Scientist: A proline stands out at this site, sitting in a target loop against a phenylalanine and a threonine of the binder. The target comes from the bacterial dihydrolipoyllysine-residue acetyltransferase component of the pyruvate dehydrogenase complex.

The target sequence is: MMVTVKLPKLGELAEMAVLLEWRCAPGDVVVEGQALAEMETDKVTTDLPSPVAGKVVELLAGIDDEMTVGDPLLRIDTA

The 83-residue starting minibinder is: MSEKEKRLLAAVLEVASEFYKPKEVYVKIKSSNSAAAILRTEDGEFILIFASVDENENFLPTIAEIEKEDFEKLKKEGFKKIQ

Modelled complex:
Amino acid sequence: MMVTVKLPKLGELAEMAVLLEWRCAPGDVVVEGQALAEMETDKVTTDLPSPVAGKVVELLAGIDDEMTVGDPLLRIDTA
Amino acid sequence: MSEKEKRLLAAVLEVASEFYKPKEVYVKIKSSNSAAAILRTEDGEFILIFASVDENENFLPTIAEIEKEDFEKLKKEGFKKIQ
Repeated sequence: MMVTVKLPKLGELAEMAVLLEWRCAPGDVVVEGQALAEMETDKVTTDLPSPVAGKVVELLAGIDDEMTVGDPLLRIDTA
Repeated sequence: MSEKEKRLLAAVLEVASEFYKPKEVYVKIKSSNSAAAILRTEDGEFILIFASVDENENFLPTIAEIEKEDFEKLKKEGFKKIQ
């Protein structure tokens, strides 16, 4: 199963977020709930949890990218 | 069902209704600290919503787009229909 993880709404006013750091890379095996990325909104940081267990296929955003809700972040193949 | 589990289900259902117009909704408790919903939208999209609670008791939803065949497979993996 191939899933495309998208930026969720991270706060009341958070129509935008900045990708601070990836906590995974293509080829990595992740478990459900594993932190995939560190995101920042309104100077509050939070980890984005994986919605599935699987293998990271590609990262679709870069460090320091400004993103909006619904923007694609990464693809995971859930064998 | 525990109070944390009820809050997790409420979190995924809130995302489903706030951001989508769901036609079919299924939910599952994934662990003591996480829950998921899968839904088919009015526009024909298939969405997976995952919510977990962190050590500060914040509920952090994540959204993924999935394929129809994956939605159908997931329905058979312990999800309960609520809509």

Colleague: All structures here are computed, and every effect on binding reflects a calculated interface score rather than a measurement. Each mutant is made from the best design so far, the incumbent, and compared with it.

Scientist: What does F50->Y do in the binder's third strand?

Colleague: It is predicted to be neutral, so F50 stays. Both rings lie against target E32, G33 and P51, the proline you mention. Tyrosine also reaches target P49, with no evident benefit.

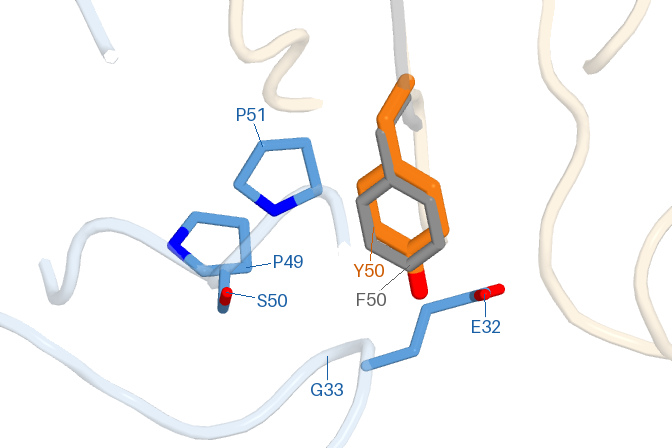
F50->Y is shown with the old side chain in gray, the new one in orange, and target E32, G33, P49 and P51 in blue. The close-ups each come from a single predicted structure, whose polar contacts are dashed; a bond that most other predictions lack is treated as absent in the text.

Scientist: And I66->K, in the fourth strand?

Colleague: Computed binding goes down. I66 rests on target V3, whereas the lysine mutant cannot be placed with confidence. A charge probably suits that hydrophobic contact poorly.

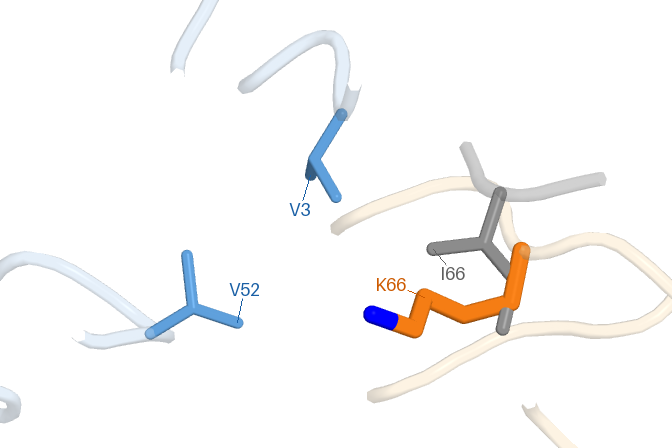
I66->K is shown with target V3 and V52.

Scientist: What about L48->F/T62->Y, in the third and fourth strands?

Colleague: The pair is inferior by the score. Binder L48 grazes target P51 and V52, while phenylalanine finds no stable partner. T62 touches target L48 and P51 and hydrogen-bonds to the P49 backbone; tyrosine lies against P49 and P51 without that bond. Binder K30 also loses its salt bridge to target E32, and F50 leaves E32 and G33. Crowding is plausible, but neither swap can be blamed alone.

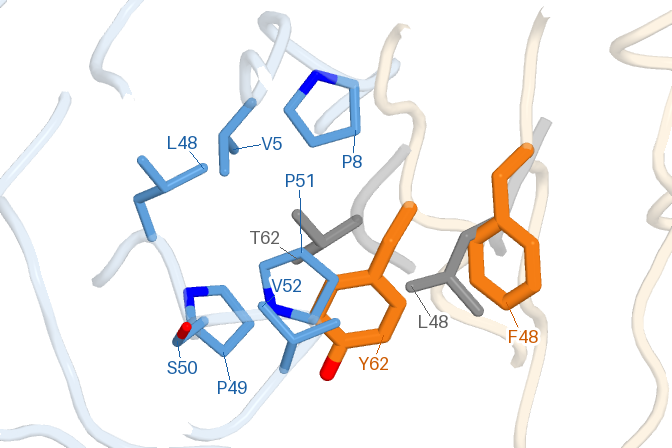
L48->F/T62->Y is shown with target L48, P49, P51 and V52.

Scientist: How does I63->R fare in the fourth strand?

Colleague: The modelled interaction gets weaker. I63 shares a backbone hydrogen bond with target K6 and leans on P8. Arginine bonds to the backbone of target K9 instead, and the binder shifts. Binder E67 gains a salt bridge to K6, but F19 leaves K9 and T62 loses its hydrogen bond. The charged side chain seems to disturb the strand pairing.

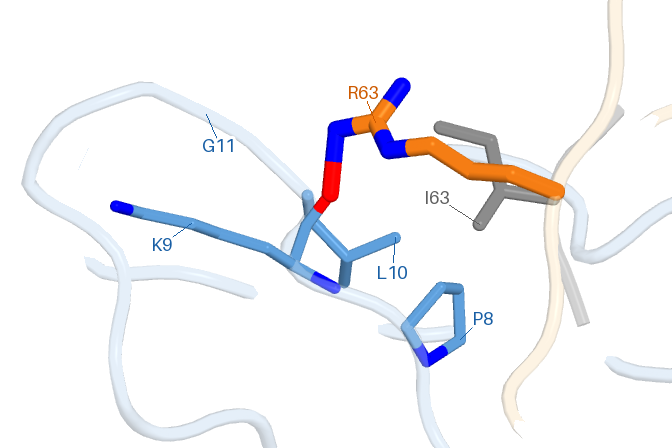
I63->R is shown near target P8, K9 and L10, with the old binder laid onto the new pose.

Scientist: And I63->M, at the same position?

Colleague: Computed binding goes up sharply, making this the incumbent. Methionine preserves the backbone bond to target K6 and the P8 contact, and also packs against K6. Binder P61, T62 and A64 gain contacts with target P8, P49 and V3, respectively. A flexible, nonpolar chain may let the whole strand settle closer.

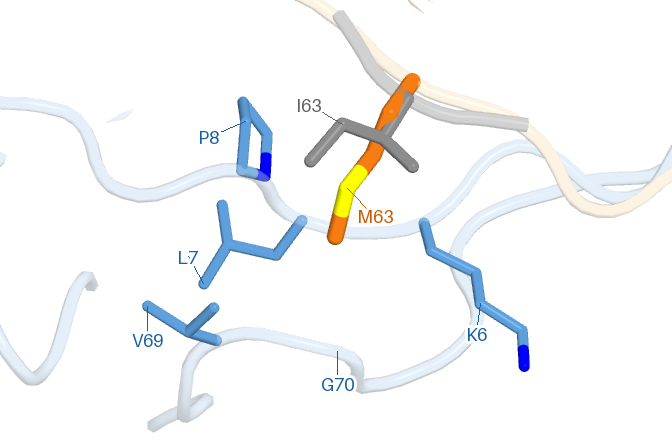
I63->M is shown with target K6, L7 and P8.

Scientist: What happens next door with A64->Q?

Colleague: It is predicted to be deleterious. Alanine sits against target V3 and V5, and glutamine trades V5 for P51. Despite gains elsewhere, including a salt bridge from binder E45 to target K6, binder K30 and F50 both lose target E32. The longer side chain may not fit between the paired strands.

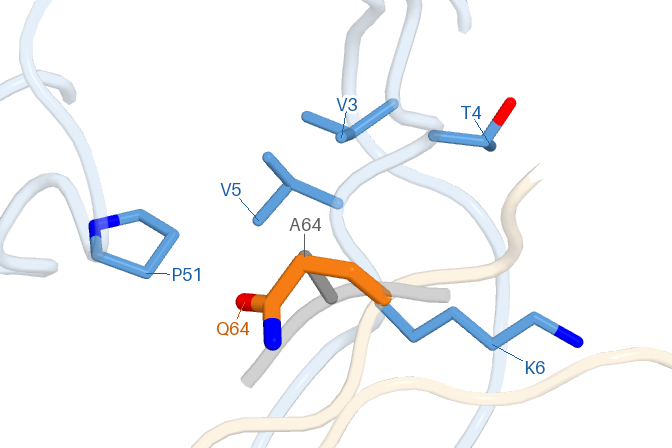
A64->Q is shown with target V3, V5 and P51.

Scientist: What of E14->I, in the first helix?

Colleague: The score is about level, and E14 remains. Neither residue makes lasting contact with the target, which probably explains the indifference.

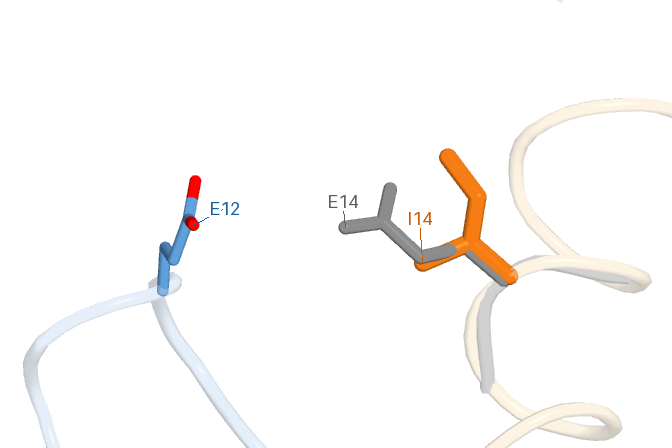
E14->I is shown with target E12.

Scientist: And the charge reversal E65->K, in the fourth strand?

Colleague: It is predicted to be tolerated, though it isn't adopted. The salt bridge to target K6 disappears, but packing against K6 and the backbone bond to target T4 survive. Those appear to matter more than the charge.

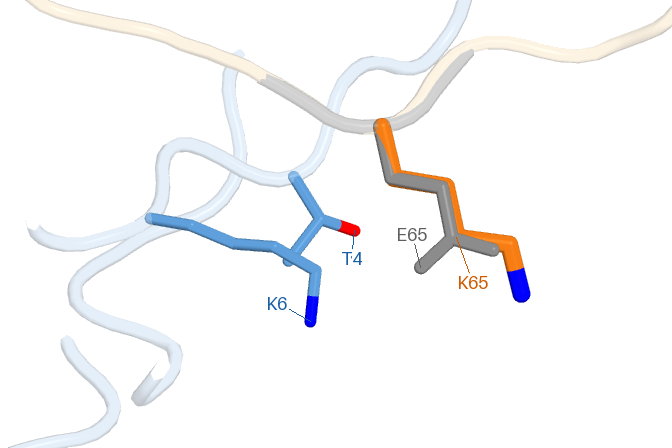
E65->K is shown with target T4 and K6.

Scientist: What does D70->L do in the second helix?

Colleague: The modelled interaction gets stronger, and L70 joins M63 in the incumbent. Aspartate touches target M1, while leucine reaches both M1 and T78, plausibly because a nonpolar chain suits that surface. Binder F19, L48 and E69 gain contacts with target G70, P51 and M1, respectively, although binder E18 loses a salt bridge to target K9 and A64 leaves V3.

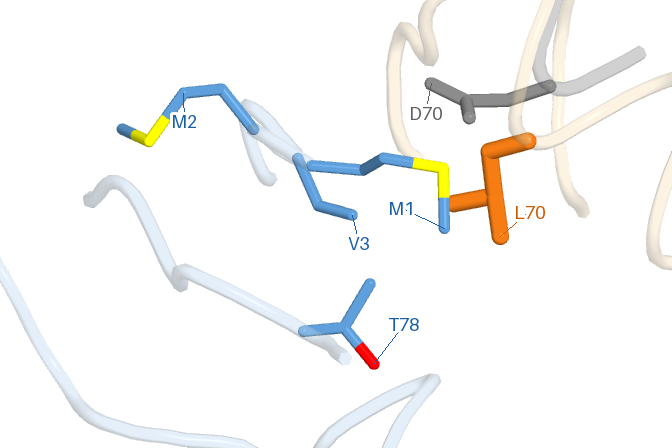
D70->L is shown with target M1 and T78.

Scientist: How about V15->I/E69->Q, in the first and second helices?

Colleague: This mutant is superior by the score, and both swaps carry forward. Binder position 15 has no persistent target contact either way, and position 69 stays against target M1. Binder E67 gains packing against target M2, but the contacts don't reveal which swap helps.

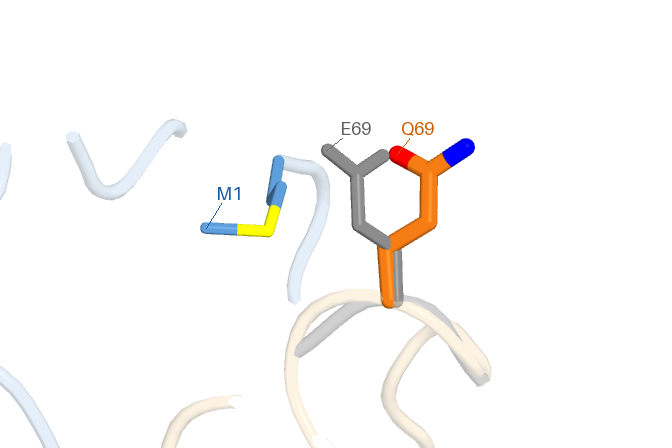
E69->Q is shown with target M1.

Scientist: And T62->S/K73->A, in the fourth strand and second helix?

Colleague: Computed binding hardly moves, so the incumbent stands. Serine gives up target P51 but retains L48, P49 and the hydrogen bond. Alanine removes only the lysine's glancing contacts with target M1 and A79.

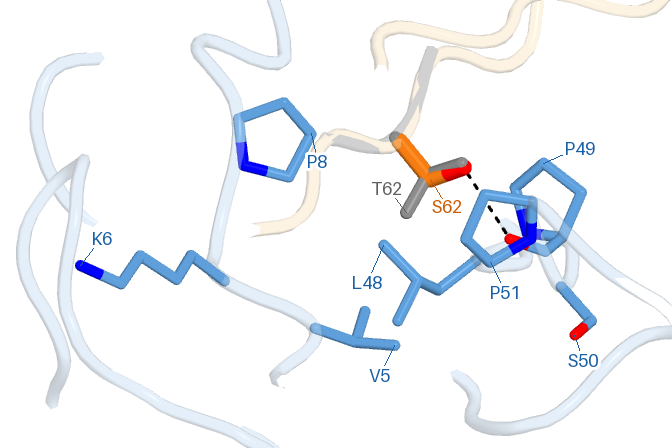
T62->S is shown with target L48, P49 and P51.

Scientist: What about T62->S alone?

Colleague: It too is predicted to be neutral, and T62 stays. Again the contact with target P51 goes and the bond to P49 holds. Given the earlier tyrosine mutant, a hydroxyl on a short side chain may be the useful feature.

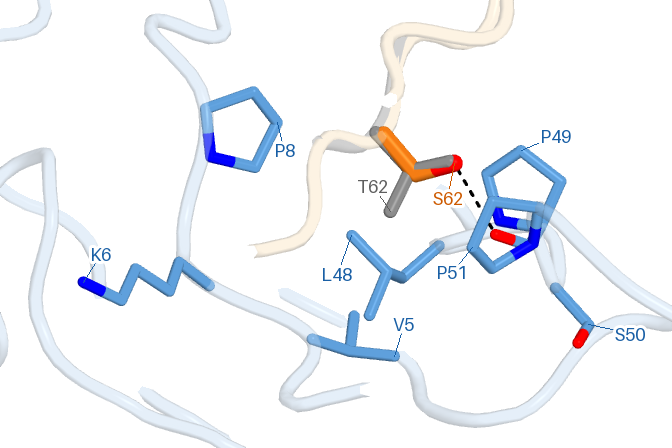
The single swap T62->S is shown with target L48, P49 and P51.

Scientist: What comes of E18->K/K30->R, in the first helix and first strand?

Colleague: The modelled interaction is essentially unchanged, and neither swap is kept. Binder position 18 loses only a faint contact with target K9, while arginine, positive like lysine, maintains the salt bridge to target E32.

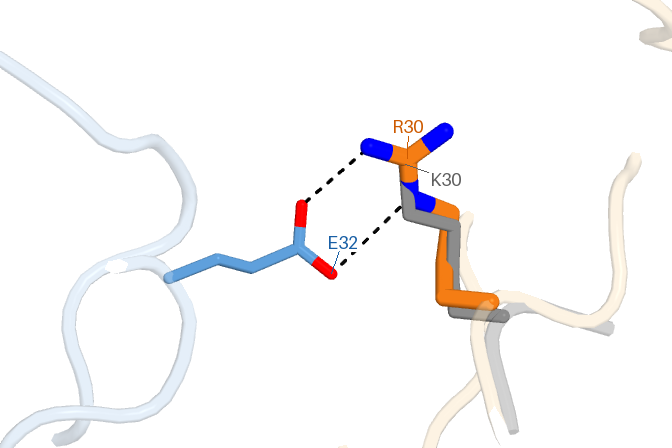
K30->R is shown with target E32.

Scientist: And E67->M, in the loop after the fourth strand?

Colleague: That is predicted to be severely damaging. E67 lies against target M2 and hydrogen-bonds to its backbone. Methionine is a poor substitute for that polar group, which may be the cause, but the mutant has no reliable pose to inspect.

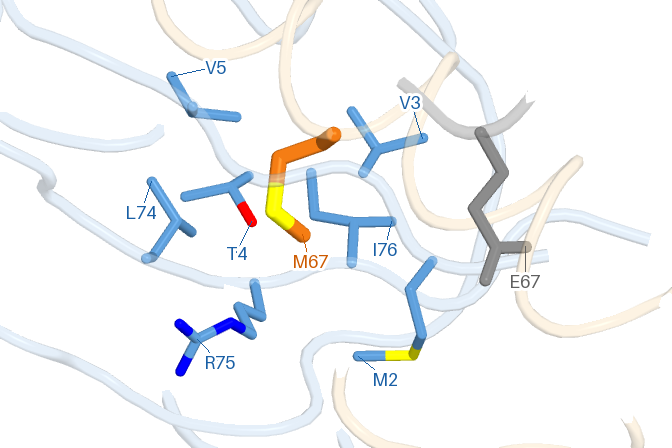
E67->M is shown near target M2, V3 and T4, with the variant laid onto the earlier design's pose.

Scientist: How does K30->V/P61->A fare, in the first and fourth strands?

Colleague: Computed binding goes down. Valine only brushes target E32, with no salt bridge. P61 nestles against target P8 and L10, which alanine merely skims. Either loss could be responsible.

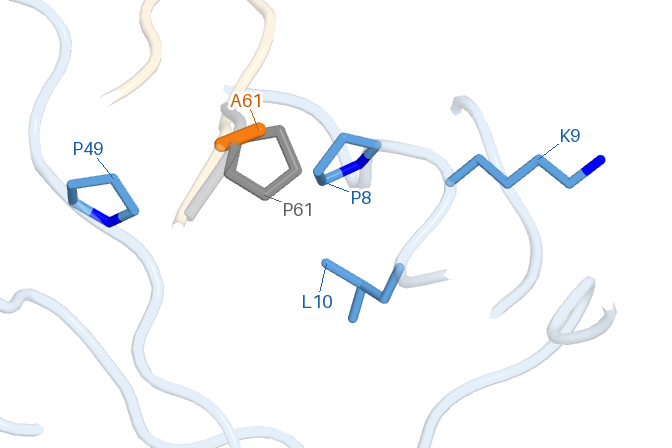
P61->A is shown with target P8, L10 and P49.

Scientist: What about F50->H/E65->M, in the third and fourth strands?

Colleague: By the score, it is inferior. Histidine hydrogen-bonds to target E32 and still touches P51, but lacks phenylalanine's contacts with G33 and P49. Methionine keeps the backbone bond to target T4 and replaces the K6 salt bridge with packing. Binder T62 also loses target L48, and A64 loses V5. Since lysine is tolerated at 65, the smaller, more polar ring is my suspect, though no mutant isolates it.

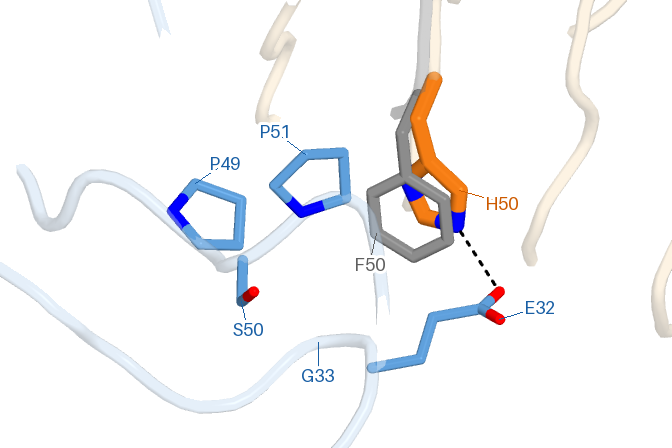
F50->H is shown with target E32, G33, P49 and P51.

Scientist: And A64->Q on the present incumbent?

Colleague: The modelled interaction gets much weaker. Glutamine again abandons target V5, touching V3 and P51. Binder F19, L48 and P61 lose target G70, P51 and P8, respectively. Both backgrounds suggest there is little room here.

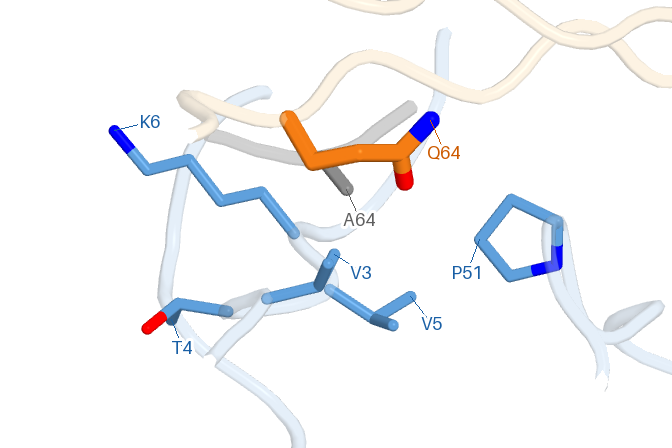
A64->Q is shown with target V3, V5 and P51.

Scientist: Which design is best overall?

Colleague: It carries V15->I/I63->M/E69->Q/D70->L, is far superior to the start by the score, and has a confidently predicted interface.

Its sequence is: MSEKEKRLLAAVLEIASEFYKPKEVYVKIKSSNSAAAILRTEDGEFILIFASVDENENFLPTMAEIEKQLFEKLKKEGFKKIQ

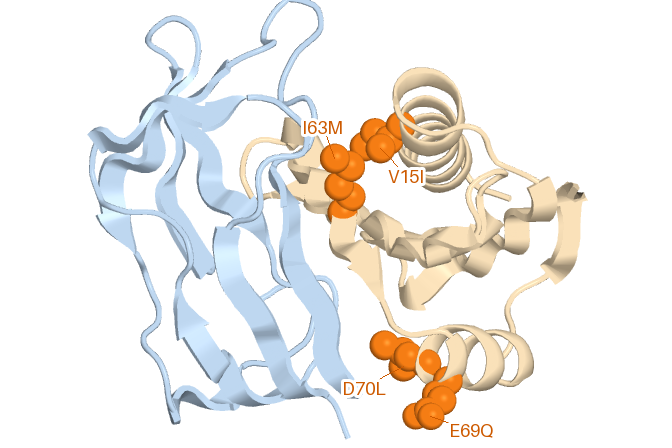
The final complex is shown with the target in pale blue, the binder in pale orange, and side chains that differ from the start as orange spheres.

Scientist: So what does this target want from a binder?

Colleague: The predictions favor a binder strand whose positions 63 and 65 pair with the backbone of target K6 and T4. Along it, they favor proline at 61, threonine or serine at 62, methionine at 63, a small alanine at 64 and a hydrophobic residue at 66, while the charge at 65 is negotiable.

Beyond the strand, they favor E67 bonding to target M2, leucine at 70 against target M1 and T78, phenylalanine or tyrosine at 50 over target P51, and probably a positive charge at 30 facing target E32. They argue against arginine at 63, glutamine at 64, lysine at 66, methionine at 67, and large rings at binder positions 48 and 62 together.